Variants of a minibinder against GTP-dependent dephospho-CoA kinase

The target is GTP-dependent dephospho-CoA kinase.

Target sequence: MAKNLRIPKSNRHSYAEPLDFLIAGTREETIAQVEKIFKDKLKFGLLLNFYLVGDIVAQDFLSNEFLNTFVKICVIDEKTQRSQIDMDFEGKFEEIIEFQNPAGTINKDCWEIFRKIIISNKKTLVKITEGEEDLLILPLILEIPINEEEGNFAFYGQPPITDSKFIIPEGIVVVTVNKKIQEKVRRILTAIDKLS

Starting binder sequence: GELEAYEAKFDEFLEAVAASGDSALAQEFIRQVRAVYREGLRAIEAVAEEDGGGNSPAAIEERERIYDETLDRLIELLDELIAELRRRAQ

This is the structural model for those sequences.
Amino acid sequence: MAKNLRIPKSNRHSYAEPLDFLIAGTREETIAQVEKIFKDKLKFGLLLNFYLVGDIVAQDFLSNEFLNTFVKICVIDEKTQRSQIDMDFEGKFEEIIEFQNPAGTINKDCWEIFRKIIISNKKTLVKITEGEEDLLILPLILEIPINEEEGNFAFYGQPPITDSKFIIPEGIVVVTVNKKIQEKVRRILTAIDKLS
Amino acid sequence: GELEAYEAKFDEFLEAVAASGDSALAQEFIRQVRAVYREGLRAIEAVAEEDGGGNSPAAIEERERIYDETLDRLIELLDELIAELRRRAQ
Repeated sequence: MAKNLRIPKSNRHSYAEPLDFLIAGTREETIAQVEKIFKDKLKFGLLLNFYLVGDIVAQDFLSNEFLNTFVKICVIDEKTQRSQIDMDFEGKFEEIIEFQNPAGTINKDCWEIFRKIIISNKKTLVKITEGEEDLLILPLILEIPINEEEGNFAFYGQPPITDSKFIIPEGIVVVTVNKKIQEKVRRILTAIDKLS
Repeated sequence: GELEAYEAKFDEFLEAVAASGDSALAQEFIRQVRAVYREGLRAIEAVAEEDGGGNSPAAIEERERIYDETLDRLIELLDELIAELRRRAQ
């Protein structure tokens, strides 16, 4: 919000932990599980809004007829394999925005961009033309509105982490966007700000 | 029973939504389904409030009746919405 933020490499382990629920498994296993979970939620009265960060997550959600229906924002950097792009994901979106986010940073301009996208209520693809998209999950979560009428869920990929101190399996992190999670993200951003 | 029939009908509805390609209409229809479901849940809650927690056999039976009626209403609504989605796709 106020300035560009940067995560020093010496503090990287502080943010390796999944923000919320990890669905562990292969891409095929995890996407099937996600579909089942959210079909059940929809059947029992929850409106769904999906917010995606990462090329692989985008590929898996956008190619799934059910999950794609509820995608609102997708943030990618297009550095992932060419075959995933061949599906013409851009045609699934009402708006496409290009943005730069230097690696290891959160560009301060992202706050206004996400706010405008959310207000417009257009299905939007955000393409990171230079840098990395992964840290943008944090400001995105904070800009998503909280209300009891809608279920807002953010998704990002978890790479496998096999360091002796941390063993975290690969999968999809599912973040239920609520006040508790937003407070957690604010604490993370405050810590990052103090280190900058 | 009713739950199984509702789940099958809901899956049919989602197929019709995907085939329609009309995201705005799909979202509107989903909101209508949710409204009926929530109305049923509130009616069930009202039984619990009147019975001081709703643990009597009569209150349990009444809550189950309301739930089944709600599912029947949802099945009827889903049939109508599927028909409309298919009509617009022609």

All structures and binding effects described here are predicted by computation, and none is measured.

1. E7D and I30W change binder helices 1 and 2, respectively. Glu7 grazes target Lys43 and Phe44, while Ile30 rests against target Leu42 and Phe70. The binder carrying both mutations is predicted to underperform the starting design, which remains the running best. No reliable pose emerges, so contacts cannot explain the loss, and neither mutation can be singled out.

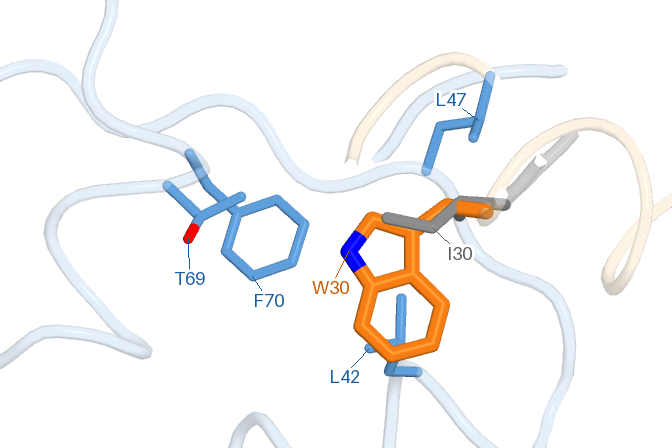
I30W near target Leu42, Leu47, Thr69 and Phe70, with the old side chain gray, the new one orange and target residues blue. Each close-up shows one of several predicted models, with close polar atoms joined by dashes; the text goes by what most predictions agree on, which may be fewer bonds.

2. R34F replaces a helix 2 arginine that lies against target Gly45, Leu47 and Glu149, hydrogen-bonds to the Gly45 and Glu149 backbones, and forms a salt bridge with Glu149. Computed binding is essentially unaltered, and the mutation is not kept. The new ring meets target Leu42, Gly45, Leu46 and Leu47, so nonpolar contact may compensate for the lost polar bonds.

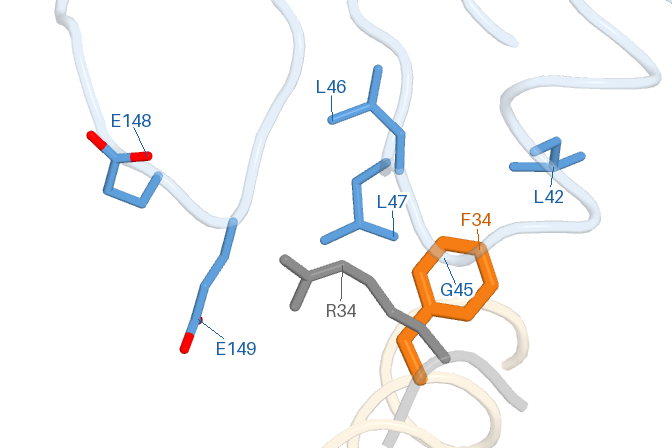
R34F beside target Leu42, Gly45, Leu46, Leu47 and Glu149.

3. F10L removes a helix 1 ring that contacts target Leu42 and Lys43. Following this mutation, the binder is expected to bind about as tightly as the running best, and Phe10 stays. Leucine touches target Leu42 and Leu46 in a shifted pose. Polar bonds to target Lys43 disappear, perhaps offset by a new salt bridge from binder Arg31 to target Glu94.

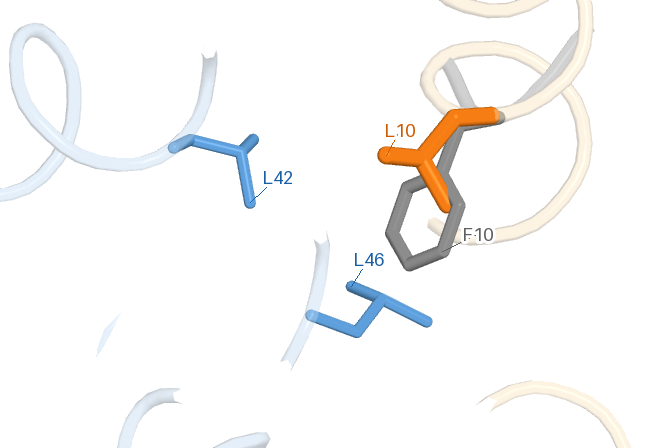
F10L near target Leu42 and Leu46, with the old binder superimposed on the new pose.

4. I30F enlarges the helix 2 side chain facing target Leu42 and Phe70. The mutation is predicted to improve binding, and this variant becomes the running best. Phenylalanine keeps the same partners, which suggests that its broad ring fills this hydrophobic patch more fully than isoleucine does.

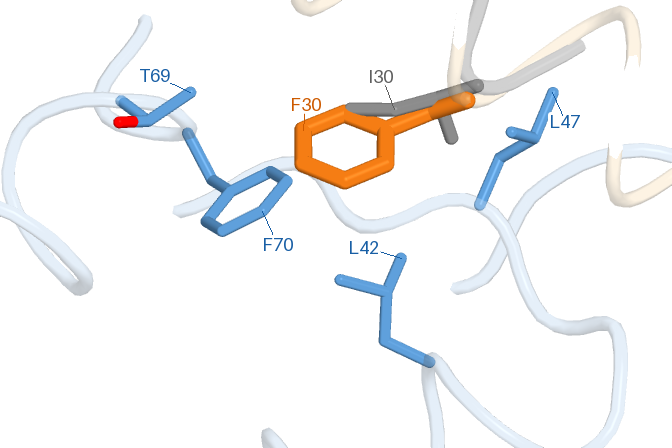
I30F among target Leu42, Leu47, Thr69 and Phe70.

5. Q27L replaces a helix 2 glutamine that only brushes target Thr69, Phe70 and Lys72. The variant's modelled affinity stays about level with the running best, so Gln27 remains. Leucine settles against target Thr69 and Phe70, but the added contact apparently counts for little in this background.

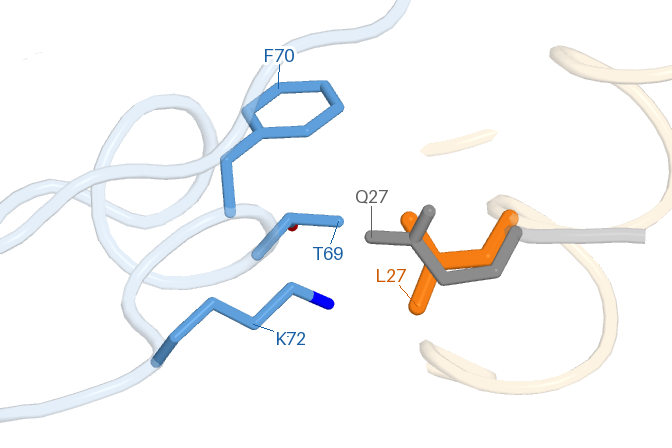
Q27L beside target Thr69, Phe70 and Lys72.

6. Y6Q and F30V each remove an aromatic ring. Tyr6, on binder helix 1, lies along target Lys43 and hydrogen-bonds to its backbone, while Phe30 covers target Leu42 and Phe70. With both mutations, the binder is predicted to fall far short of the running best and is set aside. Its pose is uncertain. Lost packing is a plausible cause, though this step cannot divide the blame.

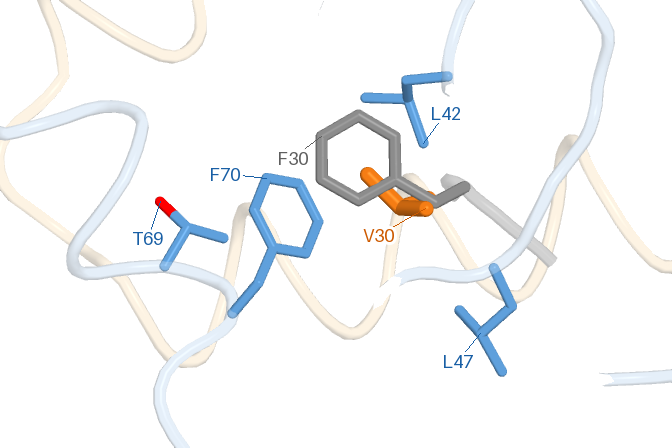
F30V among target Leu42, Leu47, Thr69 and Phe70.

7. D11E lengthens a helix 1 residue that forms a salt bridge with target Lys43, and Y37E replaces a helix 2 ring resting on target Phe44 and Gly45. The computation gives much weaker binding, and both are dropped. No dependable pose is available. Trading a ring for a charge beside target Phe44 could be costly, but that effect is not separated from D11E.

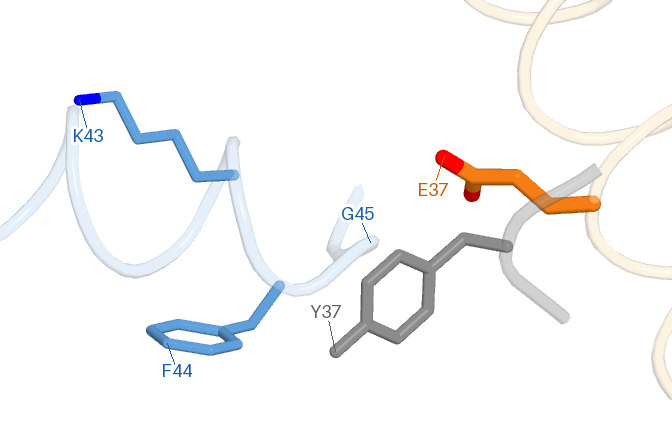
Y37E near target Lys43, Phe44 and Gly45.

8. A18K puts a long, positive side chain on helix 1, where alanine touches target Glu65. The binder is then expected to bind less tightly, so Ala18 stays. Lysine contacts target Phe66 and forms a salt bridge with target Glu35, but also approaches target Lys39. That repulsion, along with lost packing between binder Tyr6 and target Lys43, may outweigh the bridge.

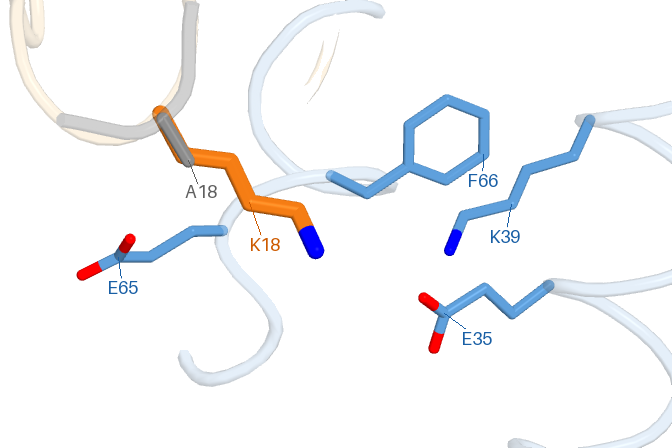
A18K among target Glu35, Lys39, Glu65 and Phe66.

9. R34V removes the helix 2 arginine, which here hydrogen-bonds to the backbones of target Gly45, Glu148 and Glu149, pairs with the Glu149 charge and touches Leu47. The mutation greatly improves predicted binding and joins the running best. Valine sits against target Gly45 and Leu47, binder Arg38 now bonds to the Gly45 backbone, and binder Glu7 takes over from Asp11 in the salt bridge to target Lys43. Since phenylalanine brings no gain here, compact shape seems to matter beyond hydrophobicity alone.

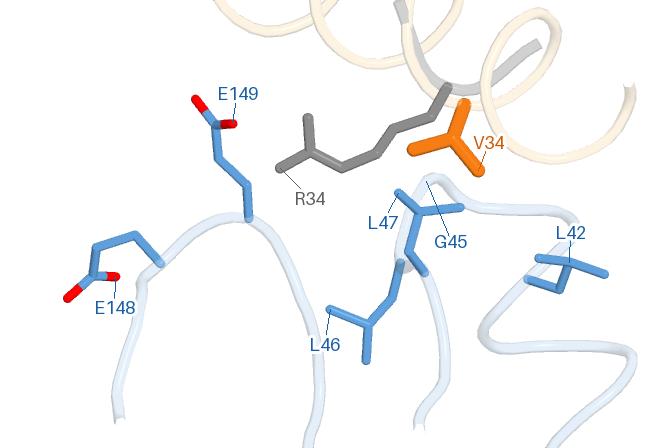
R34V beside target Gly45, Leu46, Leu47, Glu148 and Glu149.

10. R31W and V34L alter helix 2, where Arg31 leans on target Leu47 and Val34 meets target Gly45 and Leu47. The variant's predicted affinity sinks far below the running best, and neither mutation is kept. Both new residues retain those partners, and Leu34 also reaches target Leu42, but binder Gln27 loses a hydrogen bond to target Thr69. Extra bulk at either position may disturb how the helix sits.

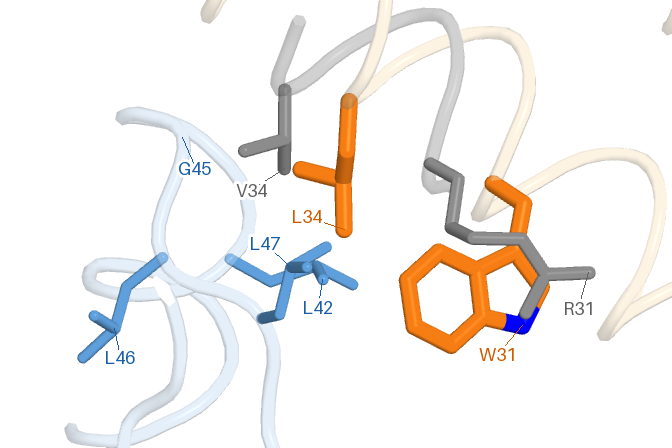
V34L and R31W near target Leu42, Gly45, Leu46 and Leu47.

11. S23R replaces a helix 2 serine in marginal contact with target Thr69. The binder carrying it roughly matches the running best in predicted binding, and Ser23 is retained. Arginine lies against target Thr69 but near target Lys92 and Lys123, so charge repulsion may cancel the added contact.

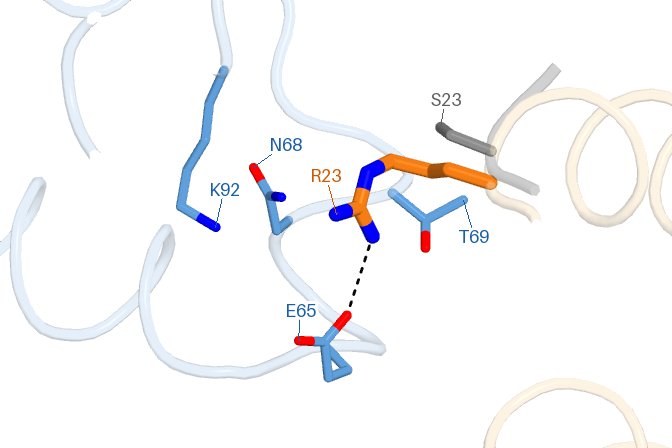
S23R near target Glu65, Asn68, Thr69 and Lys92.

12. F10E places an acid on helix 1, where the ring meets target Leu42 and Lys43. Computed binding is far weaker, and the mutation is discarded. The pose is unresolved, but the tolerance of leucine in step 3 suggests that this site needs nonpolar contact. Burying a carboxylate would mean stripping away its tightly held water.

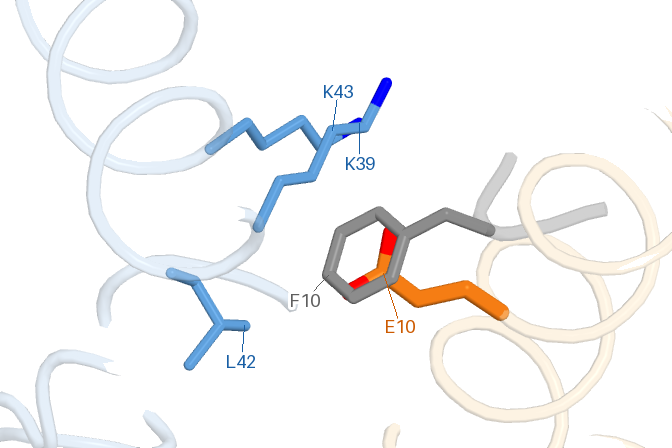
F10E beside target Lys39, Leu42 and Lys43.

13. Q27L and F30W change neighbouring turns of helix 2. In the running best, Gln27 hydrogen-bonds to the backbone of target Thr69, and Phe30 contacts target Leu42, Thr69 and Phe70. With both mutations, the binder is expected to bind more tightly and becomes the running best. Leu27 covers target Thr69 and Phe70, and Trp30 meets target Leu42 and Phe70, plausibly forming a continuous hydrophobic surface. The neutral step 5 hints that tryptophan or the pairing matters, although the background differs.

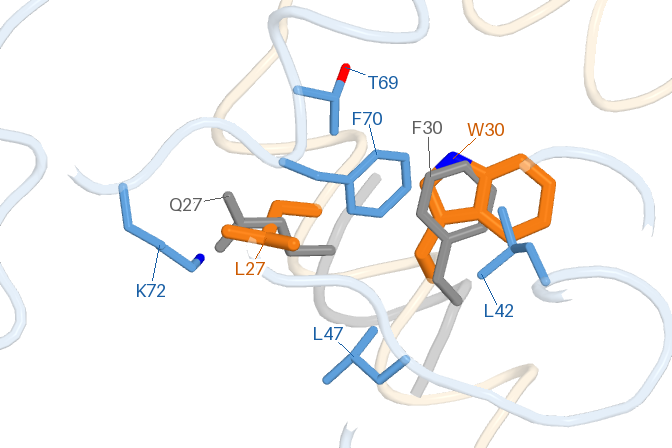
F30W and Q27L among target Leu42, Leu47, Thr69, Phe70 and Lys72.

14. F10W enlarges the helix 1 ring on target Leu42 and Lys43, while R31G removes a helix 2 side chain that touches target Leu47 and lies near target Lys72. The pair is predicted to impair binding severely and is not kept. The pose moves, Trp10 contacts target Lys43 but not Leu42, and Gly31 scarcely reaches target Leu47. Either lost contact could contribute, as could glycine's tendency to destabilize helices.

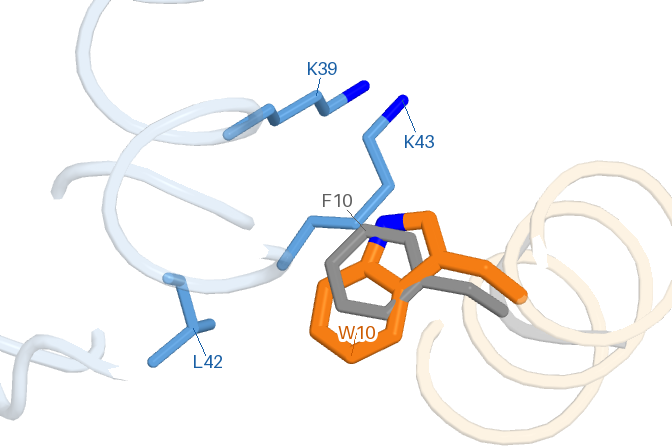
F10W beside target Lys39, Leu42 and Lys43.

15. A26S and L27F alter helix 2, where Ala26 grazes target Thr69 and Leu27 rests on target Thr69 and Phe70. Modelled affinity stays about level, leaving the running best unchanged. Serine remains peripheral, while Phe27 reaches target Leu47, Phe70 and Lys72. This site seems to accept more than one hydrophobic shape.

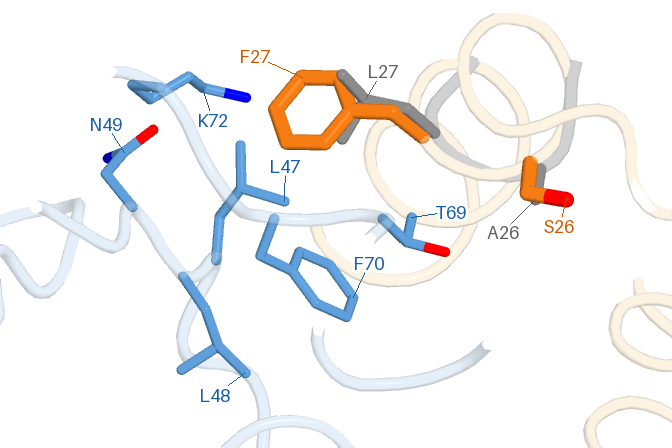
L27F and A26S near target Leu47, Thr69, Phe70 and Lys72.

16. Y6Q alone replaces the helix 1 tyrosine that lies along target Lys43 and bonds to its backbone. This binder is predicted to underperform the running best by a wide margin, so Tyr6 stays. Glutamine finds no lasting contact, binder Phe10 loses target Leu42, and binder Tyr37 loses target Phe44. Tyrosine probably acts as an anchor that also positions its neighbours.

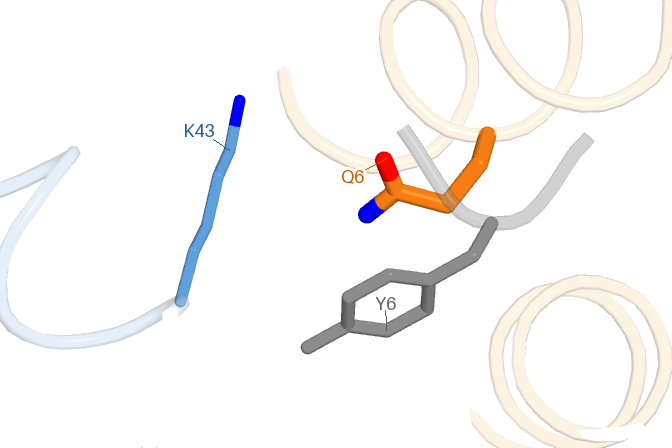
Y6Q beside target Lys43.

17. A26L enlarges the helix 2 alanine skimming target Thr69, and L27E puts a charge where leucine covers target Thr69 and Phe70. The computed result is much weaker binding, and both are rejected. Leu26 contacts target Phe66, Thr69 and Phe70, and Glu27 forms a salt bridge with target Lys72. However, binder Trp30 loses target Phe70 and binder Val34 loses target Leu46, suggesting that the new contacts come at the expense of central packing.

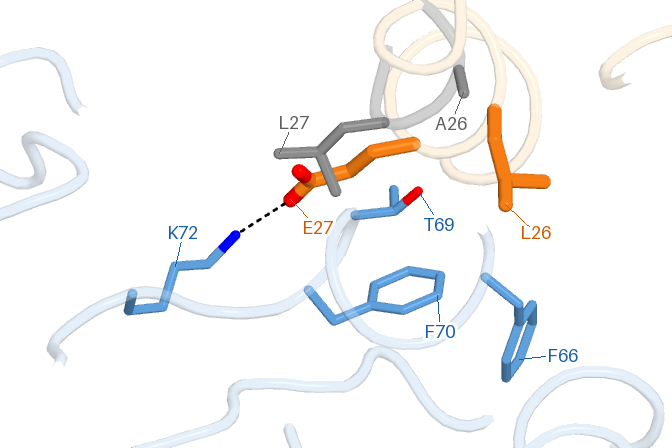
L27E and A26L among target Phe66, Thr69, Phe70 and Lys72.

The best design overall is the variant from step 13. It differs from the start by Q27L, I30W and R34V, has a confidently modelled interface, and is predicted to bind far better.

Final binder sequence: GELEAYEAKFDEFLEAVAASGDSALALEFWRQVVAVYREGLRAIEAVAEEDGGGNSPAAIEERERIYDETLDRLIELLDELIAELRRRAQ

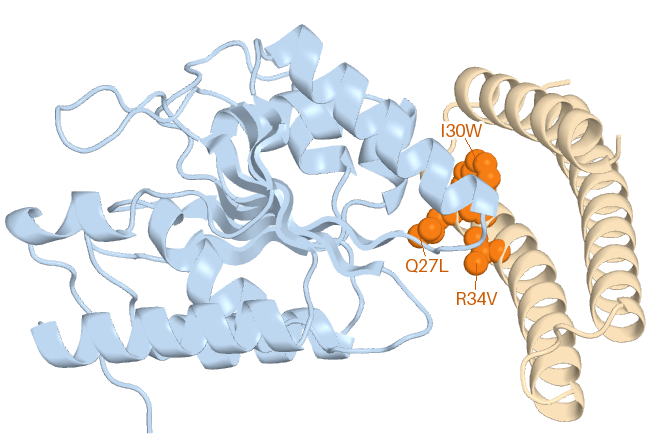
The final complex, with the target pale blue, the binder pale orange and the side chains that differ from the start as orange spheres.

The predictions favor a closely fitted hydrophobic face on binder helix 2. Position 30 takes a large aromatic against target Leu42 and Phe70, with leucine or phenylalanine beside it at 27. Position 34 does best with compact valine against the target loop from Gly45 to Leu47. Binder Arg31, Tyr37 and Arg38 flank that site, though none is varied alone. On helix 1, the predictions favor Tyr6 against target Lys43 and a nonpolar residue at 10 against target Leu42, while binder Glu7 supplies a salt bridge to Lys43.

They disfavor glutamine at binder position 6, an acid at 10 and lysine at 18. Combinations that put an acid at 27 or 37, add bulk at both 31 and 34, or pair Trp10 with Gly31 also fare poorly. In these models, an added salt bridge is no assurance of tighter binding, and well-fitted nonpolar contact is the better guide.